Comparing antibody Fv variants against a bacterial DUF190 domain-containing protein

The target was a bacterial DUF190 domain-containing protein: MENLLQAGILRIYISSTDRINQTPLSEFIVFQAKKEGIAGATVLKGILGYGASSVIHSYKFWEVSEKLPLVVELIDEENNIRSFYEKLRPQLETMKYGCLATFSKTEVLLYKPGKKKMFDV

The starting Fv, numbered sequentially along each chain: VH: QVQLVQSGAEVKKPGSSVKVSCKASGYTFRDSIIHWVRQAPGQGLEWMGEIVVEFGYPDYNQRFKGRVTITADESTSTAYMELSSLRSEDTAVYYCARSSLGNSSILAIWGQGTLVTVSS VL: DIVMTQTPLSLSVTPGQPASISCRSSQSRVFYDLSDWLHWYLQKPGQSPQLLIYEASNRFSGVPDRFSGSGSGTDFTLKISRVEAEDVGVYYCMQYLKGTATFGQGTKLEIK

A model of the two together, with the target as the first chain:
Amino acid sequence: MENLLQAGILRIYISSTDRINQTPLSEFIVFQAKKEGIAGATVLKGILGYGASSVIHSYKFWEVSEKLPLVVELIDEENNIRSFYEKLRPQLETMKYGCLATFSKTEVLLYKPGKKKMFDV
Amino acid sequence: QVQLVQSGAEVKKPGSSVKVSCKASGYTFRDSIIHWVRQAPGQGLEWMGEIVVEFGYPDYNQRFKGRVTITADESTSTAYMELSSLRSEDTAVYYCARSSLGNSSILAIWGQGTLVTVSS
Amino acid sequence: DIVMTQTPLSLSVTPGQPASISCRSSQSRVFYDLSDWLHWYLQKPGQSPQLLIYEASNRFSGVPDRFSGSGSGTDFTLKISRVEAEDVGVYYCMQYLKGTATFGQGTKLEIK
Repeated sequence: MENLLQAGILRIYISSTDRINQTPLSEFIVFQAKKEGIAGATVLKGILGYGASSVIHSYKFWEVSEKLPLVVELIDEENNIRSFYEKLRPQLETMKYGCLATFSKTEVLLYKPGKKKMFDV
Repeated sequence: QVQLVQSGAEVKKPGSSVKVSCKASGYTFRDSIIHWVRQAPGQGLEWMGEIVVEFGYPDYNQRFKGRVTITADESTSTAYMELSSLRSEDTAVYYCARSSLGNSSILAIWGQGTLVTVSS
Repeated sequence: DIVMTQTPLSLSVTPGQPASISCRSSQSRVFYDLSDWLHWYLQKPGQSPQLLIYEASNRFSGVPDRFSGSGSGTDFTLKISRVEAEDVGVYYCMQYLKGTATFGQGTKLEIK
């Protein structure tokens, strides 16, 4: 019997203007995921939306602001994803920003890592 | 050419705290992750934690639960490690080490070490 | 928690002879090649540790080519083709994974 790899997808909904130590929160989450060894992390930029993070300005003509919804999407083995969220949760809960985090199960059909490149250390 | 220069040796009493500094010489401090590693006499290396300077975000070895605090000051290019509630088994040489944001796991540059002696 | 197990813990080597040090990670592979997070350090007597091999097989700048690293999965090896007097010290493997760095116990290399 072929075993399909059971994975989890964590989606964290935030704003493009959310920050930690003057750095975008989305960049922090992706960096922490890489440091934790999470298999993949992608930031998706929303064109339009609303949610817990703030009143999203649905109609870009009404604002000069570049406030956009972002979804930080993370994928790895289910236990790794859940463990990563628990490590991140205190930071998300103590920040002043609203956010939404969701978990979904999935099956990985293909995982093909690219070739490595030599970099200076 | 980043160099890491640590503060001098300290003698401390049990129950007190120690704060060791690690000054980076170089323009890349913000791109640094500063790790702290200790070595008790005759023993191996033990990772204590790190701080990602850009984010101001520390991570700690759970073994030190609540006793270690790691901070960074970008204006002086200096990282700090503070260990509280000192015990005799905390006698060790404390090293700082640097990795870059791009290669976070590679501790390429090490400080000279700071001996902390805990005795009554 | 990851446990890094080195063998042997002590080596006595005649100058000019080879040496081999093994390192095993308790972490099972998920999506990654664990060699990307495995590094070797040398601590010479009275000195700070220094990076020797990074990402299992790459020599750091200034490291002689008699040092080589290999391995994959959970098993890694550091080899010294011809041991010299300056190679004396304690060799550590280290794996940084899940936001945590873990060192092996160390392997003390001495000249016989």

Every structure and binding effect described here was computed, and none was measured.

Trial 1 was heavy-chain E54->I in CDR-H2. The glutamate lay against target T23 and made a backbone hydrogen bond to target N21, with its charge close to target E27. The predicted effect was positive, and this variant became the reference, the design on which further swaps were made and judged. Isoleucine kept both contacts and added a backbone hydrogen bond to T23. Removing one of two neighbouring negative charges probably helped.

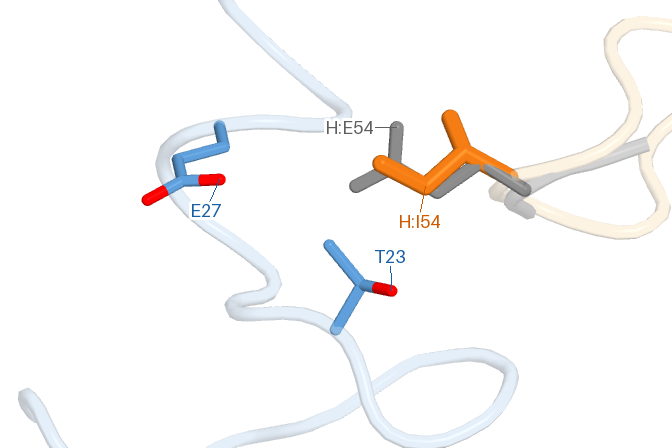
Heavy-chain E54->I beside target T23 and E27, with the old side chain gray, the new one orange and target residues blue. These views use one predicted model apiece and draw its polar contacts as dashes; some don't hold up in repeat predictions, and the text doesn't count them.

Trial 2 made heavy-chain Y57->L, replacing a CDR-H2 tyrosine that rested on the target's helical residues F28 and Q32. This had a strongly negative predicted effect, and the tyrosine stayed. The complex could not be modelled reliably, leaving no new contacts to inspect. Leucine may have lacked the reach and flat ring needed to cover that surface.

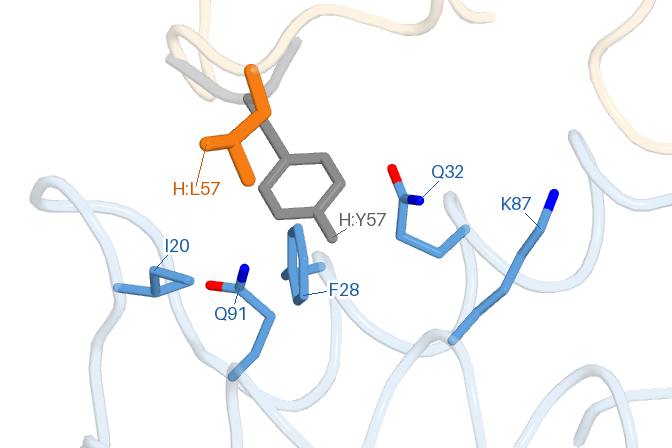
Heavy-chain Y57->L with target I20, F28, Q32, K87 and Q91.

Trial 3 combined heavy-chain L101->V / light-chain V30->R. The leucine, in CDR-H3, touched target F31, and the valine, in CDR-L1, touched target E77. The pair was neutral in the prediction, so neither swap was kept. Heavy-chain V101 still reached F31, while light-chain R30 contacted target L5 and E77, with a backbone hydrogen bond to the latter. Heavy-chain D59 also gained a salt bridge to target K87. Extra contacts did not guarantee a better design.

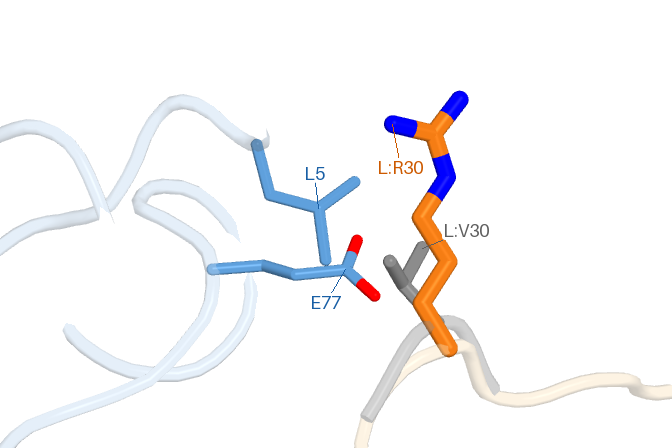
Light-chain V30->R near target L5 and E77.

In trial 4, light-chain Y54->I replaced a CDR-L2 tyrosine that leaned on target V121. The predicted effect was negligible, and the reference stood. Isoleucine made no lasting contact with the target, which suggested that this particular contact with V121 contributed little.

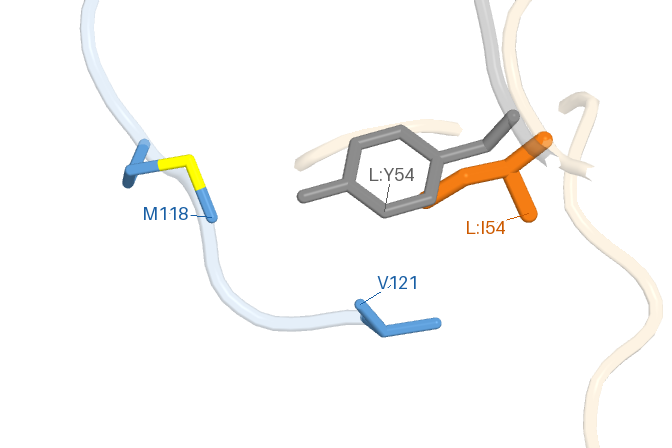
Light-chain Y54->I alongside target M118 and V121.

Trial 5 paired heavy-chain F55->H / light-chain R29->H. The CDR-H2 phenylalanine sat among target T23, E27, F28 and F31, and the CDR-L1 arginine hydrogen-bonded to the backbone of target G37. Together the swaps had a negative predicted effect and were dropped. No dependable bound arrangement emerged. Histidine could have been too polar for the aromatic patch or too short to replace the arginine's bond, but the trial could not separate these explanations.

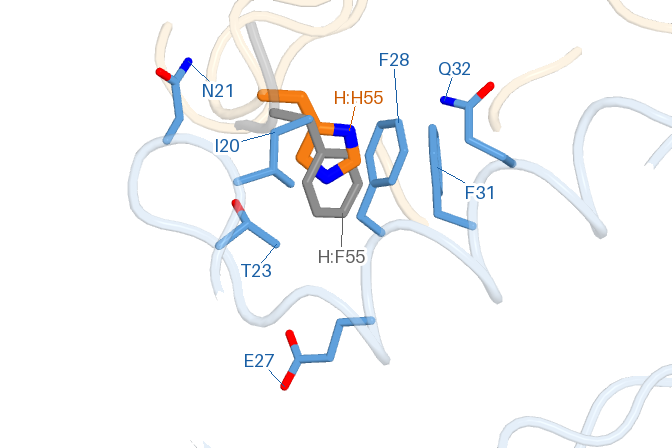
Heavy-chain F55->H among target residues including T23, E27, F28 and F31.

Trial 6 was heavy-chain Y57->M / heavy-chain I106->W. The tyrosine covered target F28 and Q32, while the CDR-H3 isoleucine met target V121. The predicted effect was strongly negative, leaving the reference in place. The Fv could not be positioned on the target with confidence. As in trial 2, losing the aromatic ring at heavy-chain position 57 was a plausible cause, although the bulky tryptophan may have contributed.

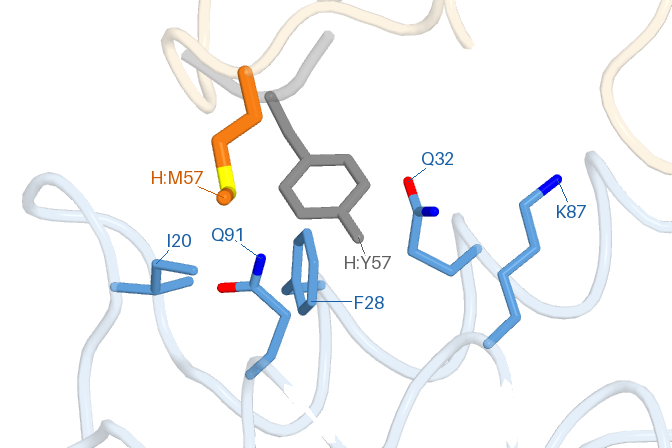
Heavy-chain Y57->M with target I20, F28, Q32, K87 and Q91.

Trial 7 introduced heavy-chain G102->R at a CDR-H3 glycine with no persistent target contact. Predicted binding was essentially unchanged, and the glycine was retained. Arginine reached target F119. Elsewhere, heavy-chain S104 met target F31, and light-chain K98 formed a hydrogen bond with target K35, backbone to backbone. These additions did not explain the flat outcome.

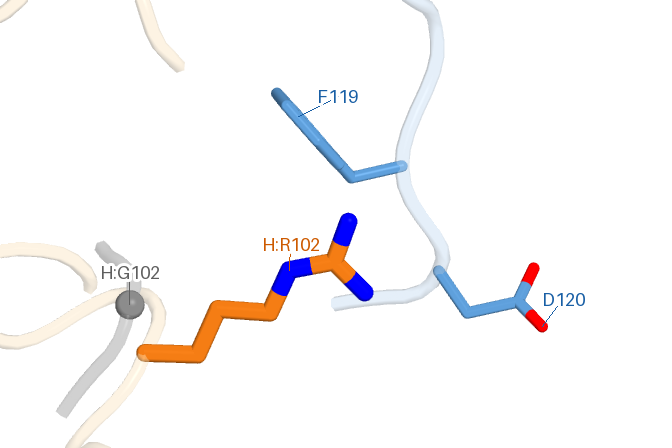
Heavy-chain G102->R next to target F119 and D120.

Trial 8, light-chain Y54->F, removed the hydroxyl from the tyrosine touching target V121. Its predicted effect was neutral, so it was not carried forward. Phenylalanine touched target M118 as well as V121. Taken with trial 4, this suggested that slightly more or less hydrophobic contact here mattered little.

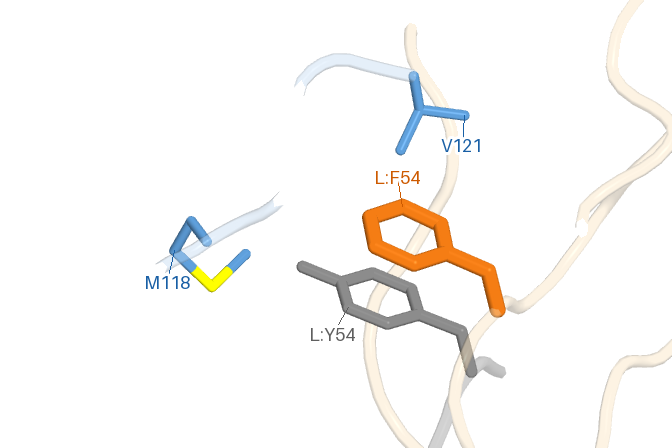
Light-chain Y54->F alongside target M118 and V121.

Trial 9 made light-chain G99->S in CDR-L3, where the glycine only grazed target K35 and E36. A positive predicted effect made this the new reference. Serine settled against K35, and their backbones formed a hydrogen bond. Heavy-chain D59 gained a hydrogen bond to target Q32, heavy-chain S104 contacted target F31, and light-chain R29 reached target N80. Since serine is less flexible than glycine, it may have steadied the loop in a shape that suited the end of the target helix.

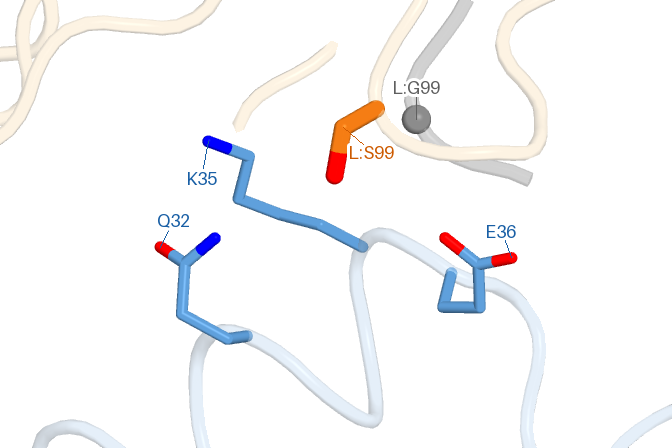
Light-chain G99->S near target Q32, K35 and E36.

Trial 10 combined light-chain Y54->N / light-chain Y96->L. The first tyrosine contacted target V121, and the second, in CDR-L3, lay against target K35. Here the predicted effect was negative, and both tyrosines stayed. Asparagine only brushed target M118, and leucine held no regular contact. The backbone hydrogen bonds from light-chain K98 to target K87 and from light-chain S99 to target K35 disappeared, while light-chain W37 shifted from target K34 to G37. Because light-chain position 54 had tolerated two other swaps, disruption around K35 seemed the likelier cause, though neither of these swaps was tested alone.

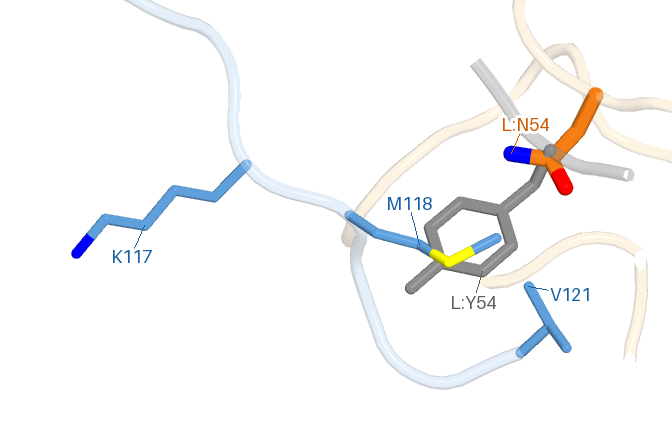
Light-chain Y54->N with target K117, M118 and V121.

Trial 11 was heavy-chain L101->I / light-chain K98->N. The leucine touched target F31, while the CDR-L3 lysine rested on target E36 and made backbone hydrogen bonds with target K35 and K87. The predicted effect came out neutral, and the reference was unchanged. Isoleucine maintained the F31 contact, asparagine kept only the bond to K35, and light-chain S99 picked up a hydrogen bond to E36. That gain may have offset the losses.

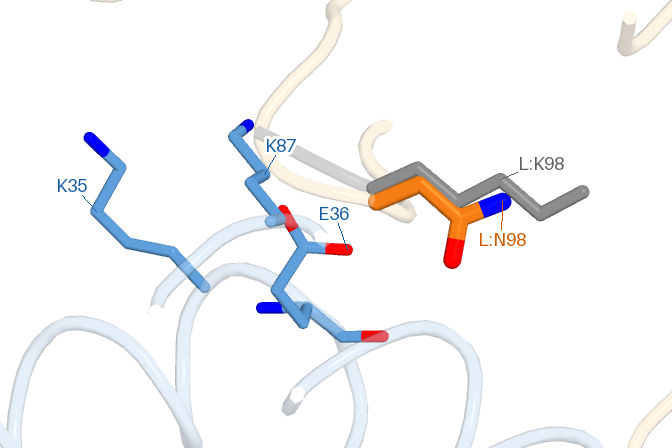
Light-chain K98->N beside target K35, E36 and K87.

In trial 12, heavy-chain S104->F replaced a CDR-H3 serine that contacted target F31. The swap had a positive predicted effect and joined the reference. Phenylalanine spanned target F31, K34 and K35. Heavy-chain E74 also gained a hydrogen bond to target N21, while light-chain F31 lost its backbone bond to target Y111. Broader coverage of the helix was the likely benefit, since a ring can lie against both another aromatic residue and the hydrocarbon stems of lysines.

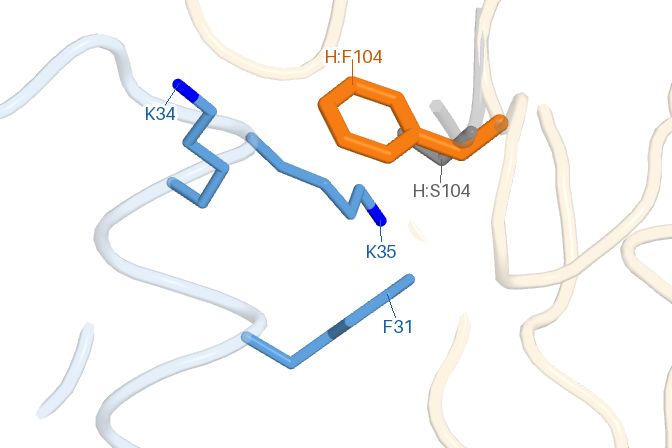
Heavy-chain S104->F with target F31, K34 and K35.

Trial 13 paired heavy-chain G56->N / light-chain Y32->I. The CDR-H2 glycine scarcely reached target N21, and the CDR-L1 tyrosine sat on target G37. The predicted effect was positive, so both swaps entered the reference. Asparagine rested against N21, and isoleucine touched target A39 as well as G37. Light-chain F31 recovered its backbone bond to target Y111, although heavy-chain V53 and E74 lost their hydrogen bonds to N21. A closer fit at either site could have been responsible.

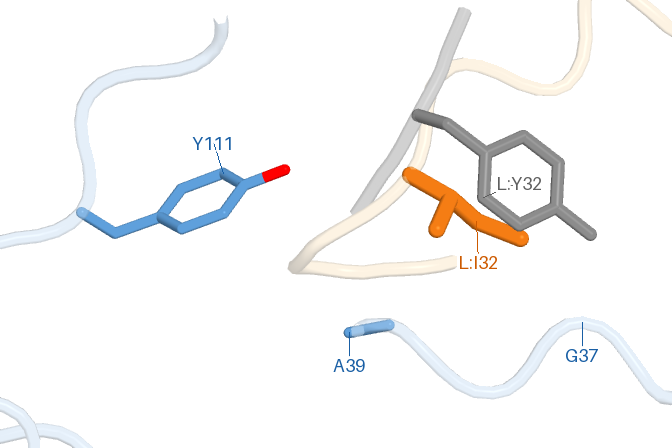
Light-chain Y32->I near target G37, A39 and Y111.

Trial 14 made heavy-chain F104->S / light-chain I32->F. The phenylalanine covered target F31, K34 and K35, and the isoleucine contacted target G37 and A39. With a negative predicted effect, the pair was set aside. Serine retained only target F31, and the new phenylalanine only target G37. Heavy-chain V52 lost contact with target K35, as did light-chain W37 with G37. Gains elsewhere, including a salt bridge from light-chain R29 to target D76, apparently did not make up for the reduced packing. This agreed with trials 12 and 13, though each swap's share remained unknown.

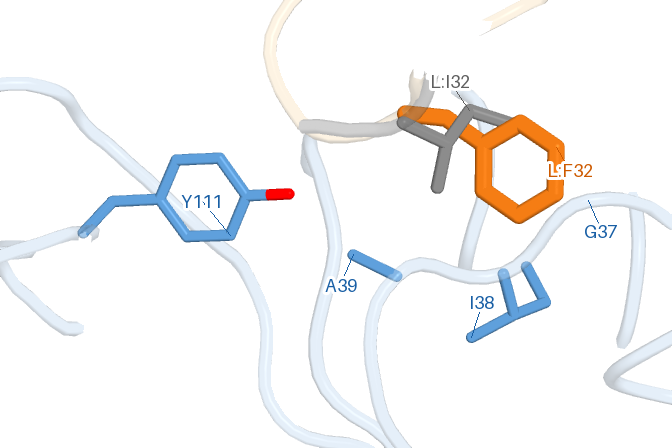
Light-chain I32->F among target G37, I38, A39 and Y111.

The best design overall was the one from trial 13, carrying heavy-chain E54->I / G56->N / S104->F and light-chain Y32->I / G99->S. Relative to the start, their combined predicted effect was strongly positive, and the interface was modelled with confidence.

Its sequence was: VH: QVQLVQSGAEVKKPGSSVKVSCKASGYTFRDSIIHWVRQAPGQGLEWMGEIVVIFNYPDYNQRFKGRVTITADESTSTAYMELSSLRSEDTAVYYCARSSLGNFSILAIWGQGTLVTVSS VL: DIVMTQTPLSLSVTPGQPASISCRSSQSRVFIDLSDWLHWYLQKPGQSPQLLIYEASNRFSGVPDRFSGSGSGTDFTLKISRVEAEDVGVYYCMQYLKSTATFGQGTKLEIK

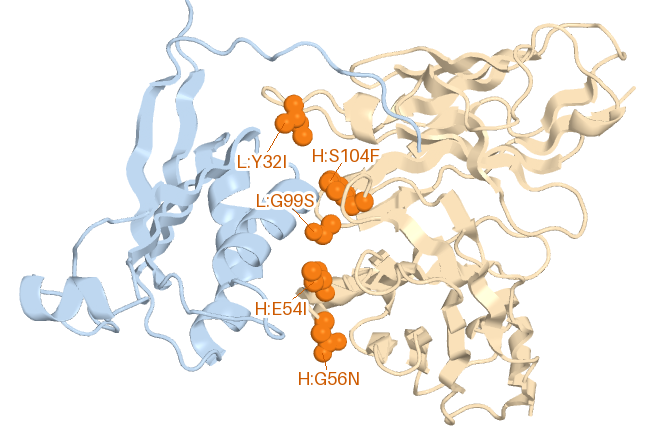
The whole final complex, with the target pale blue, the binder pale orange and side chains that differ from the start as orange spheres.

The predictions favored a binder that covered the target helix around F28, F31 and K35 with aromatic side chains: heavy-chain F55, Y57 and F104, and light-chain Y96. Single swaps supported heavy-chain Y57 and F104, whereas the evidence for the other two came from pairs. Target K35 was central in the model, forming salt bridges with heavy-chain E50 and D59 and backbone bonds with CDR-L3, where serine was preferred to glycine at light-chain position 99. Light-chain F31, never varied, covered a neighbouring patch that included target A39, V108 and Y111.

Around that core, the predictions favored uncharged isoleucine at heavy-chain position 54, and heavy-chain N56 together with light-chain I32. Heavy-chain position 101 appeared to accept leucine, valine or isoleucine, and extra contact with target M118 or F119 brought no clear benefit. The things to avoid, on these predictions, were an acidic side chain beside target E27, a non-aromatic replacement for heavy-chain Y57, and swaps that thinned the packing around target F31 and K35.